User: The target is a thioredoxin family protein from Bacteroidota: MVAASSSLVLVDFGSRYCGACKKLIPVLDSLKANSAFTPKVISIEVYDNTNLAKELKVNVLPTLVLYKDGKEVWKKQGFSSTAQVIAQTELAKNGLAANNK

The starting binder is a nanobody: QVQLQESGGGLVQAGGSLRLSCAASGRTVSDLSIGWFRQAPGKEREFVATVQAYSDYIVYADFVKGRFTLSRDNAKNMVYLQMNSLKPEDTAVYYCGAAELFVLDFKEEYYDYWGQGTQVTVSS

Folding the sequences together gives this model.
């Protein structure tokens, strides 16, 4: 993956075995279809990436993490609405710290 | 609000069997990760087995694989732990715990609701 200056990446940590993770699929699809939503969306199957999930302290699923320039700026365990993700993305664009970890 | 009630504990000889039951109310058991933990006197609660929320995915602690079987009955809103080939080391209070999320790290802090426990005593 090529990192860009001031890049935003939304990482979806989930699993094919995780039923609640499937409830996020429509949320992520809506974000991807929104032309105003600029973060790159990456979905990670944790059972194919166990070392990464452990290193990043992903202990429950689903977990969304927003990275700005490779650094975590927001982390949410459980369901997130489209509106919540958009709001946190706008805070990150403006250099404000995310508080919901 | 989720409430859990364990039953099925008792005194059994080594090599014997018990079936523990966890009755849930307030939520459907398939919507929760429901697991069993046990606590011997003077020790922390240790993970035994769990079935994950919204799935049939089951995880067993290494020490209990092959002897214990976890199952879920959605119609009765129950989770069962069938314990076979019991050893004196299995003596403990067994607790049913529930979490709202799919759990990757099986520590008691990730389970939000707990029953009062049921005593299992295995004599030699």
């Amino acid at each position: 993956m090529v990192a860009a200056s001031s890049s935003l990446v939304l990482v979806d940590f989930g699993s094919r075995y995780c039923g609640a993770c499937k409830k996020l699929i429509p949320v992520l699809d809506s974000l991807k279809a929104n032309s105003a939503f600029t973060p790159k969306v990456i979905s990670i199957e944790v059972y194919d990436n166990t070392n990464l999930a452990k290193e990043l302290k992903v202990n429950v699923l689903p977990t969304l993490v927003l990275y700005k320039d490779g650094k975590e700026v927001w982390k949410k365990q459980g369901f997130s609405s489209t509106a919540q993700v958009i709001a946190q993305t706008e805070l990150a664009k403006n250099g404000l710290a995310a508080n919901n970890k | 609000q989720v409430q859990l009630q364990e039953s099925g504990g008792g005194l059994v000889q080594a090599g014997g069997s018990l079936r523990l039951s966890c009755a849930a109310s307030g939520r459907t058991v398939s919507d929760l990760s429901i697991g069993w933990f046990r606590q011997a006197p003077g020790k922390e609660r240790e993970f035994v087995a769990t079935v994950q929320a919204y799935s049939d995915y089951i995880v067993y602690a290494d020490f209990v694989k092959g002897r214990f079987t976890l199952s879920r009955d959605n119609a009765k809103n129950m989770v069962y732990l069938q314990m076979n080939s019991l050893k004196p080391e299995d003596t403990a209070v067994y607790y049913c715990g529930a979490a709202e999320l799919f759990v990757l790290d099986f520590k008691e802090e990730y389970y939000d609701y707990w029953g009062q426990g049921t005593q299992v005593t295995v004599s030699s």

Where do they meet?

Model: The modelled site spans target loop residues Tyr17, Cys18 and Val58 through Leu61, plus Gly78, strand residue Gln77, and helix residues Gly19, Ala20, Lys23, Val46, Tyr47 and Lys54. All structures and outcomes here are computed rather than measured. Numbering runs sequentially along each chain, without an antibody scheme.

User: Is the interaction likely to be reinforced by the binder changes Tyr54→Trp + Leu104→Tyr?

Model: No, likely undermined. Originally, Tyr54 in CDR2 rests on target Gly19 and Ala20, while Leu104 in CDR3 nestles among target Val46, Tyr47, Val58, Asn59 and Leu61. The variant has no reliable pose, so crowding by either larger side chain is only a guess.

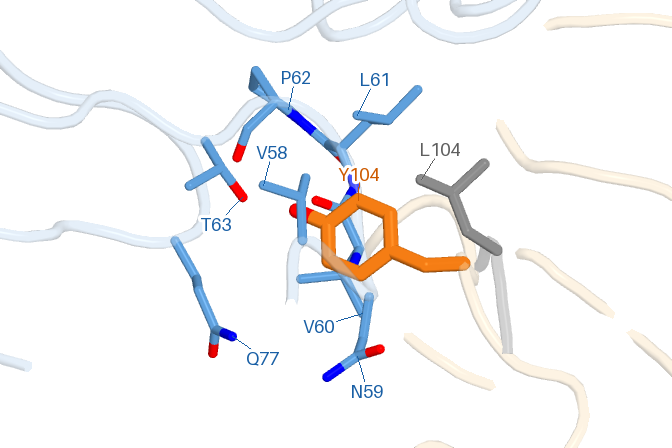
Leu104→Tyr overlaid on the earlier pose, old side chain gray and new orange, with target residues including Val58, Asn59 and Leu61 blue. The close-ups each come from a single predicted structure, whose polar contacts are dashed; some don't hold up in repeat predictions, and the text doesn't count them.

User: Rate Tyr54→Phe + Tyr57→His + Phe102→Trp as positive, negative, or null for affinity.

Model: Strongly negative, most likely. Phe102 in CDR3 sits against target Tyr17, Cys18, Tyr47 and Leu61, and Tyr57 in CDR2 leans on the same tyrosines. Tryptophan may be too bulky there, but the variant cannot be placed confidently and any change could contribute.

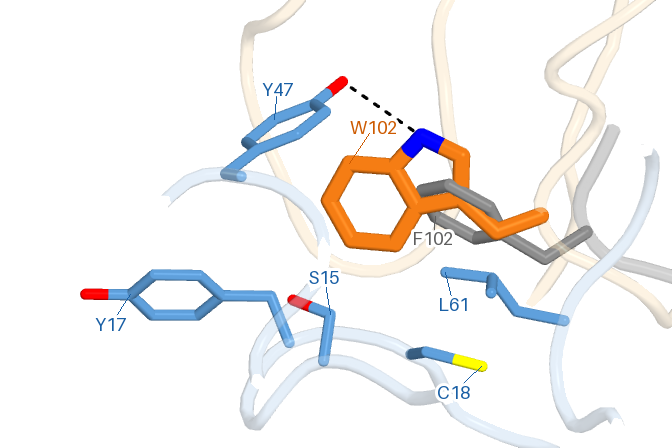
Phe102→Trp with target Tyr17, Cys18, Tyr47 and Leu61.

User: Does Glu100→Pro + Phe106→Tyr undermine what the working design, still the starting sequence, does well?

Model: Yes, it is predicted to. Neither original CDR3 residue touches the target steadily and the new pose is uncertain, so contacts don't explain this. Proline might distort the loop.

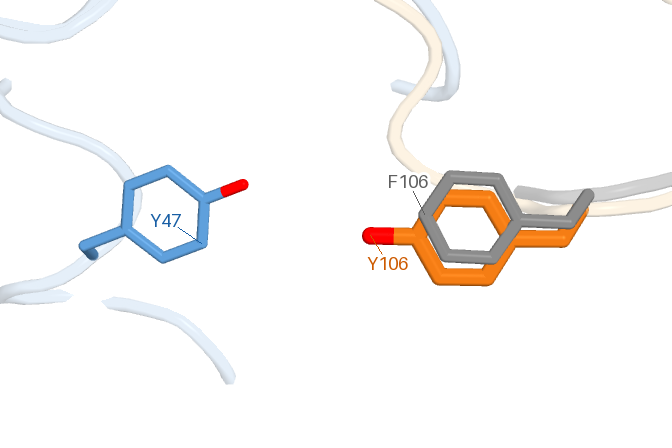
Phe106→Tyr with target Tyr47.

User: Is binding worse or better with Ala53→Thr + Ser55→Trp + Phe102→Ile?

Model: Much worse, by prediction. In CDR2, Ala53 only grazes target Gly19, and Ser55 target Tyr17. No dependable pose emerges; added bulk there or the loss of Phe102's flat ring could be responsible.

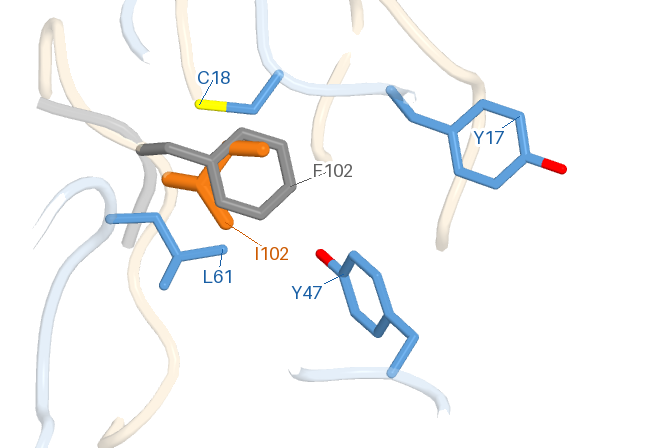
Phe102→Ile with target Tyr17, Cys18, Tyr47 and Leu61.

User: Does Tyr110→Leu + Tyr111→Phe compromise recognition of the target?

Model: No, predicted recognition improves, and this becomes the working design. In CDR3, Leu110 still touches target Asn59 but lacks tyrosine's hydrogen bond to it and contact with target Val60. Binder Asp105 also loses its packing and backbone bond with Asn59, and position 111 has no steady contact either way. These losses don't account for the gain.

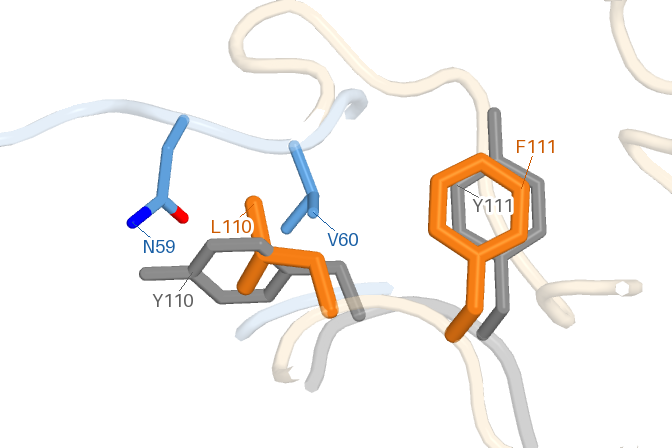
Tyr110→Leu + Tyr111→Phe with target Asn59 and Val60.

User: Is the interaction likely to be reinforced by Tyr57→Val + Phe102→Ile?

Model: No, likely severely undermined. Both original rings lie against target Tyr17 and Tyr47. Smaller, branched side chains probably cover those aromatics poorly, though there is no trustworthy pose to confirm it.

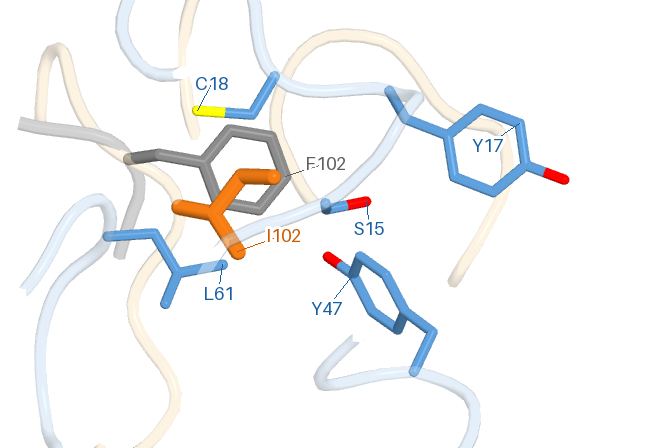
Phe102→Ile with target Tyr17, Cys18, Tyr47 and Leu61.

User: Rate Leu101→Tyr + Phe102→Arg as positive, negative, or null for affinity.

Model: Strongly negative, most likely. Leu101 in CDR3 normally meets target Val60, Gln77 and Gly78. The new contacts are unresolved, but tyrosine may crowd that spot, and arginine would bring charge into Phe102's largely nonpolar surroundings.

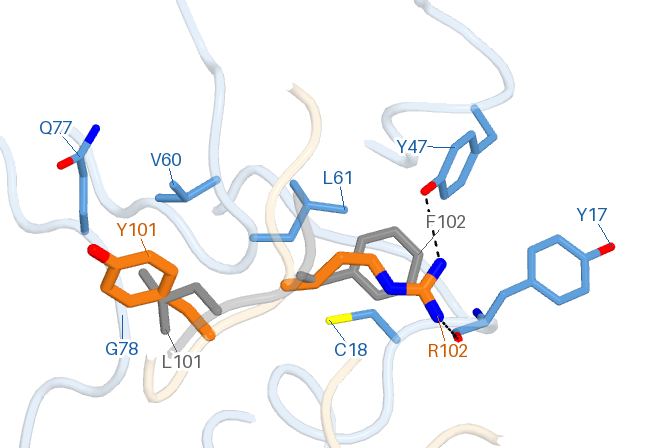
Leu101→Tyr + Phe102→Arg with target Tyr17, Tyr47, Val60 and Gln77.

User: Does Tyr54→Glu + Phe106→Tyr + Leu110→Asp undermine what the working design does well?

Model: No, it is predicted to build on it, and all three changes carry forward. Glu54 keeps the packing on target Gly19 and Ala20 and the backbone hydrogen bond with Gly19, adding a salt bridge to target Lys23. Asp110 hydrogen-bonds to target Asn59 where leucine only packed, Tyr106 brushes target Tyr47, and binder Ser55 gains a hydrogen bond to target Tyr17's backbone. The charge pairing plausibly helps, but it isn't isolated.

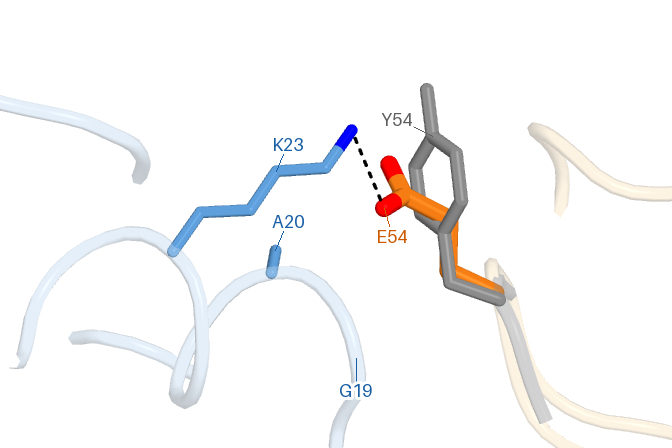
Tyr54→Glu with target Gly19, Ala20 and Lys23.

User: Is binding worse or better with Glu54→Tyr + Asp110→Tyr?

Model: Far worse, as modelled. Tyr54 still lies on target Gly19 and Ala20 but loses the salt bridge and backbone bond. Tyr110 keeps a hydrogen bond to target Asn59 and adds packing on it and Val60. That suggests position 54 is the problem, although both changes remove negative charge.

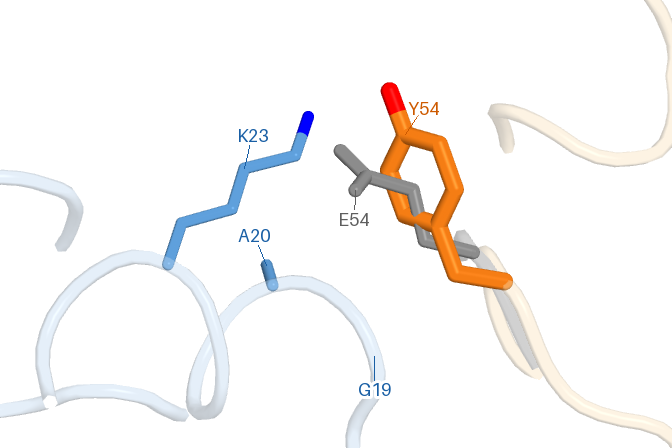
Glu54→Tyr with target Gly19, Ala20 and Lys23.

User: Does Glu54→Tyr + Asp110→Phe compromise recognition?

Model: Yes, predicted recognition is badly compromised. Tyr54 now touches and hydrogen-bonds to target Lys23, while Phe110 meets target Asn59 without aspartate's hydrogen bond. A neutral bond to lysine may be a poor substitute for the salt bridge.

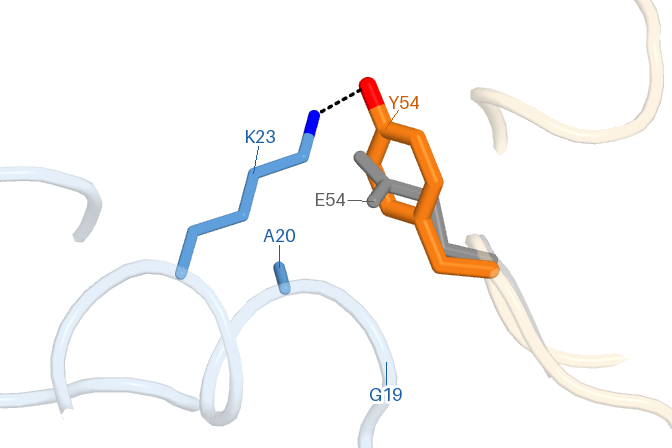
Glu54→Tyr with target Gly19, Ala20 and Lys23.

User: Is the interaction likely to be reinforced by Phe102→Leu + Asp110→Glu?

Model: No, likely greatly weakened. Leucine removes the ring beside target Tyr17 and Tyr47, and the longer glutamate might misalign the hydrogen bond to target Asn59. Without a credible pose, both explanations are tentative.

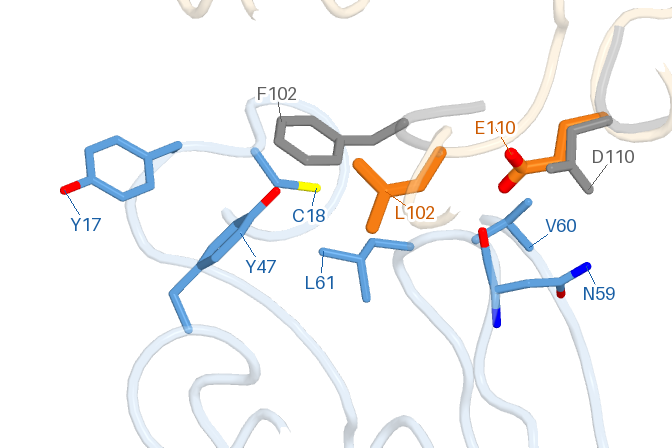
Phe102→Leu + Asp110→Glu overlaid on the earlier pose, with target Tyr17, Tyr47, Asn59 and Leu61.

User: Rate Val103→Leu + Asp105→Tyr as positive, negative, or null for affinity.

Model: Positive, most likely, and both CDR3 changes join the working design. Tyr105 settles against target Asn59, which aspartate only skimmed. Leu103 keeps valine's faint contact with target Asn59 and Val60 and just reaches Tyr47. The added packing may outweigh the loss of binder Asp110's hydrogen bond to Asn59.

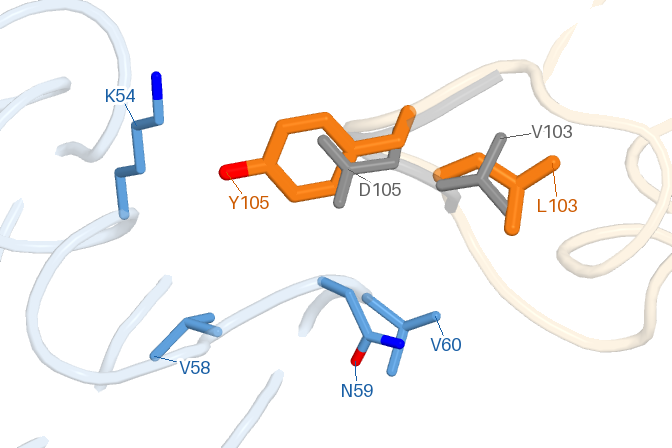
Val103→Leu + Asp105→Tyr with target Lys54, Val58, Asn59 and Val60.

User: Does Glu54→Ser + Phe102→Ser undermine what the working design does well?

Model: Yes, severely, in the prediction. Ser54 loses the salt bridge and merely grazes target Tyr17 and Gly19. Ser102 keeps the backbone hydrogen bond with target Leu61 but none of the ring's packing, and binder Leu101 and Leu104 lose contacts too. New contacts from binder Gln52 and Leu103 apparently cannot compensate.

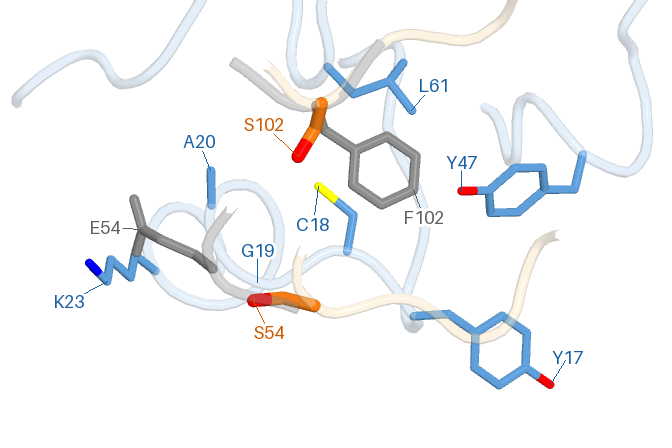
Glu54→Ser + Phe102→Ser with target Tyr17, Gly19, Lys23, Tyr47 and Leu61.

User: Is binding worse or better with Leu101→His + Tyr105→Asp?

Model: Neither; predicted binding is about unchanged, so the working design stays. His101 holds target Val60 and Gln77 but loses Gly78, and Asp105 barely reaches target Asn59. Both positions seem to tolerate some polarity, unless the effects offset each other.

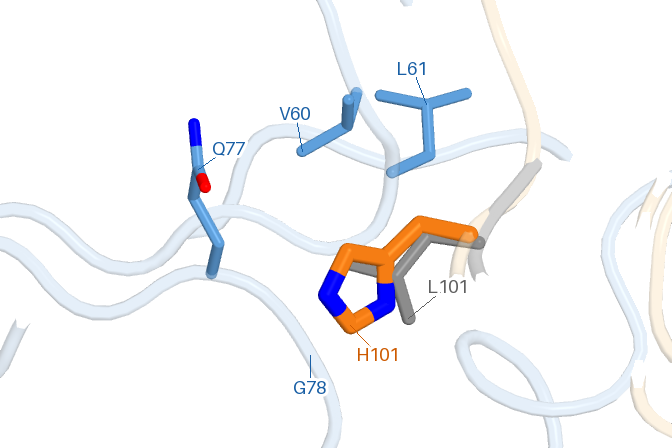
Leu101→His with target Val60, Gln77 and Gly78.

User: Does Leu101→His + Leu103→Ser + Tyr105→Phe compromise recognition?

Model: Yes, recognition is expected to suffer greatly, and the pose is unresolved. His101 is tolerated in the previous variant and Phe105 retains a ring for target Asn59, so suspicion falls on Ser103. Despite its light contacts, Leu103 may help shape the loop.

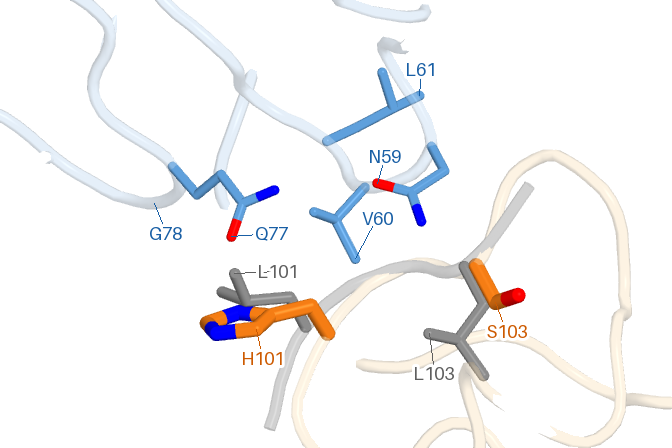
Leu101→His + Leu103→Ser with target Asn59, Val60 and Gln77.

User: Is the interaction likely to be reinforced by Leu101→His + Phe102→Leu + Tyr106→Met?

Model: No, likely sharply undermined. Leu102 keeps target Cys18 and Leu61 but loses Tyr17 and Tyr47. His101 retains only target Val60, and Met106 gives up the light touch on Tyr47. New hydrogen bonds appear elsewhere, but seemingly cannot replace this packing.

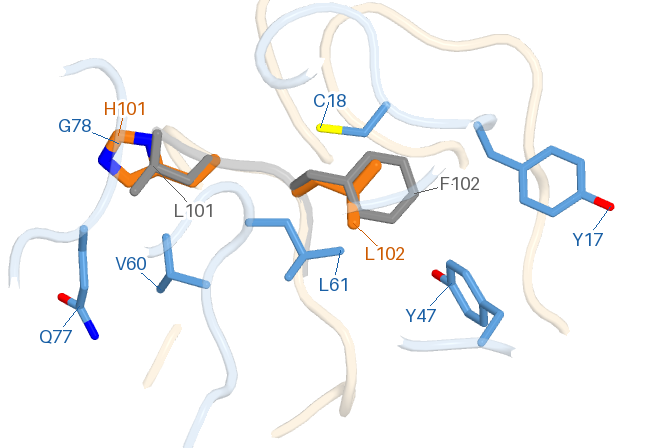
Leu101→His + Phe102→Leu with target Tyr17, Tyr47, Val60 and Leu61.

User: Rate Leu103→Glu + Tyr105→Leu as positive, negative, or null for affinity.

Model: Strongly negative, most likely. Glutamate puts a charge where leucine skims target Tyr47, Asn59 and Val60, and Leu105 removes the ring against Asn59. The new placement is uncertain, but the result fits a nonpolar preference at 103.

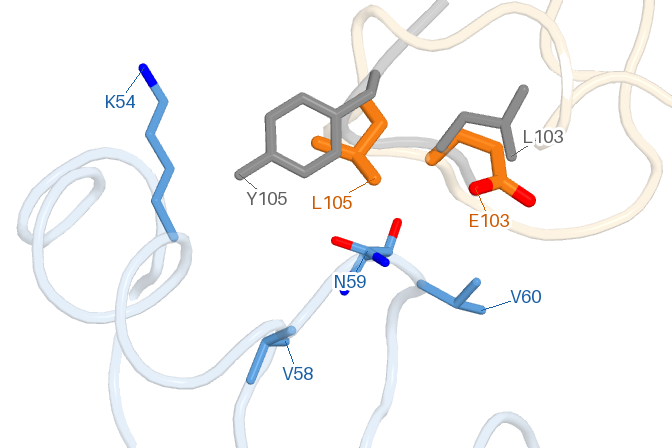
Leu103→Glu + Tyr105→Leu with target Lys54, Val58, Asn59 and Val60.

User: Does Ser55→Phe + Leu101→Lys + Leu104→Trp undermine what the working design does well?

Model: Yes, the predicted loss is large, with no convincing pose. Phe55 lacks serine's hydroxyl for bonding to target Tyr17's backbone, Lys101 brings charge beside target Val60, and Trp104 may overfill leucine's space by target Val46 and Val58. Their effects can't be separated.

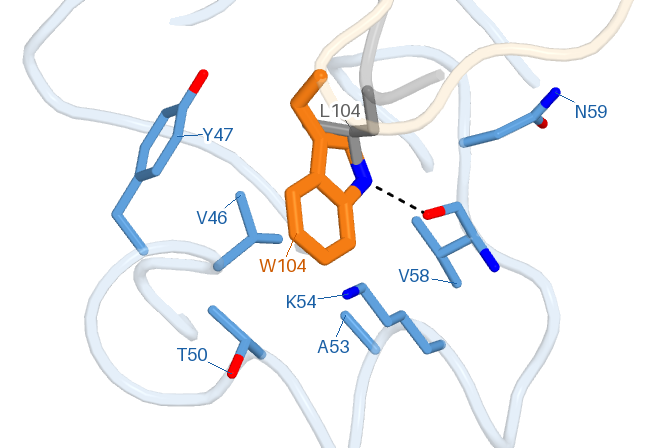
Leu104→Trp with target Val46, Tyr47, Val58 and Asn59.

User: Which design comes out best overall?

Model: The one carrying Tyr54→Glu + Val103→Leu + Asp105→Tyr + Phe106→Tyr + Tyr110→Asp + Tyr111→Phe. It is predicted to bind far better than the start, with a confidently modelled interface.

Its sequence is: QVQLQESGGGLVQAGGSLRLSCAASGRTVSDLSIGWFRQAPGKEREFVATVQAESDYIVYADFVKGRFTLSRDNAKNMVYLQMNSLKPEDTAVYYCGAAELFLLYYKEEDFDYWGQGTQVTVSS

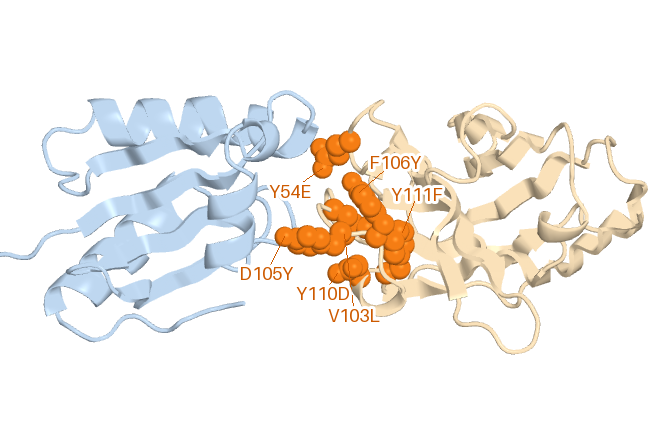
The whole final complex, target pale blue and binder pale orange, with side chains that differ from the start as orange spheres.

User: What does this target want from a binder?

Model: The predictions favor a hydrophobic CDR3 stretch whose backbone pairs with a target loop, Phe102 with target Leu61 and Leu104 with target Asn59. Phenylalanine at 102 reaches target Tyr17, Cys18 and Tyr47, and every variant replacing it fares far worse, though always alongside other changes. Leucine suits 104, against target Val46, Tyr47 and Val58. Around them, the favored residues are a nonpolar one at 103 and, less strictly, Leu101 and Tyr105.

In CDR2, the predictions favor an acidic residue at 54 facing target Lys23, a small hydrogen-bonding serine at 55, and Tyr57 against target Tyr17. Binder Asp110 is retained, but its role is unclear.

They disfavor replacing Phe102, putting large aromatics at 55 or 104, making 103 polar, and removing the acids at 54 and 110 together.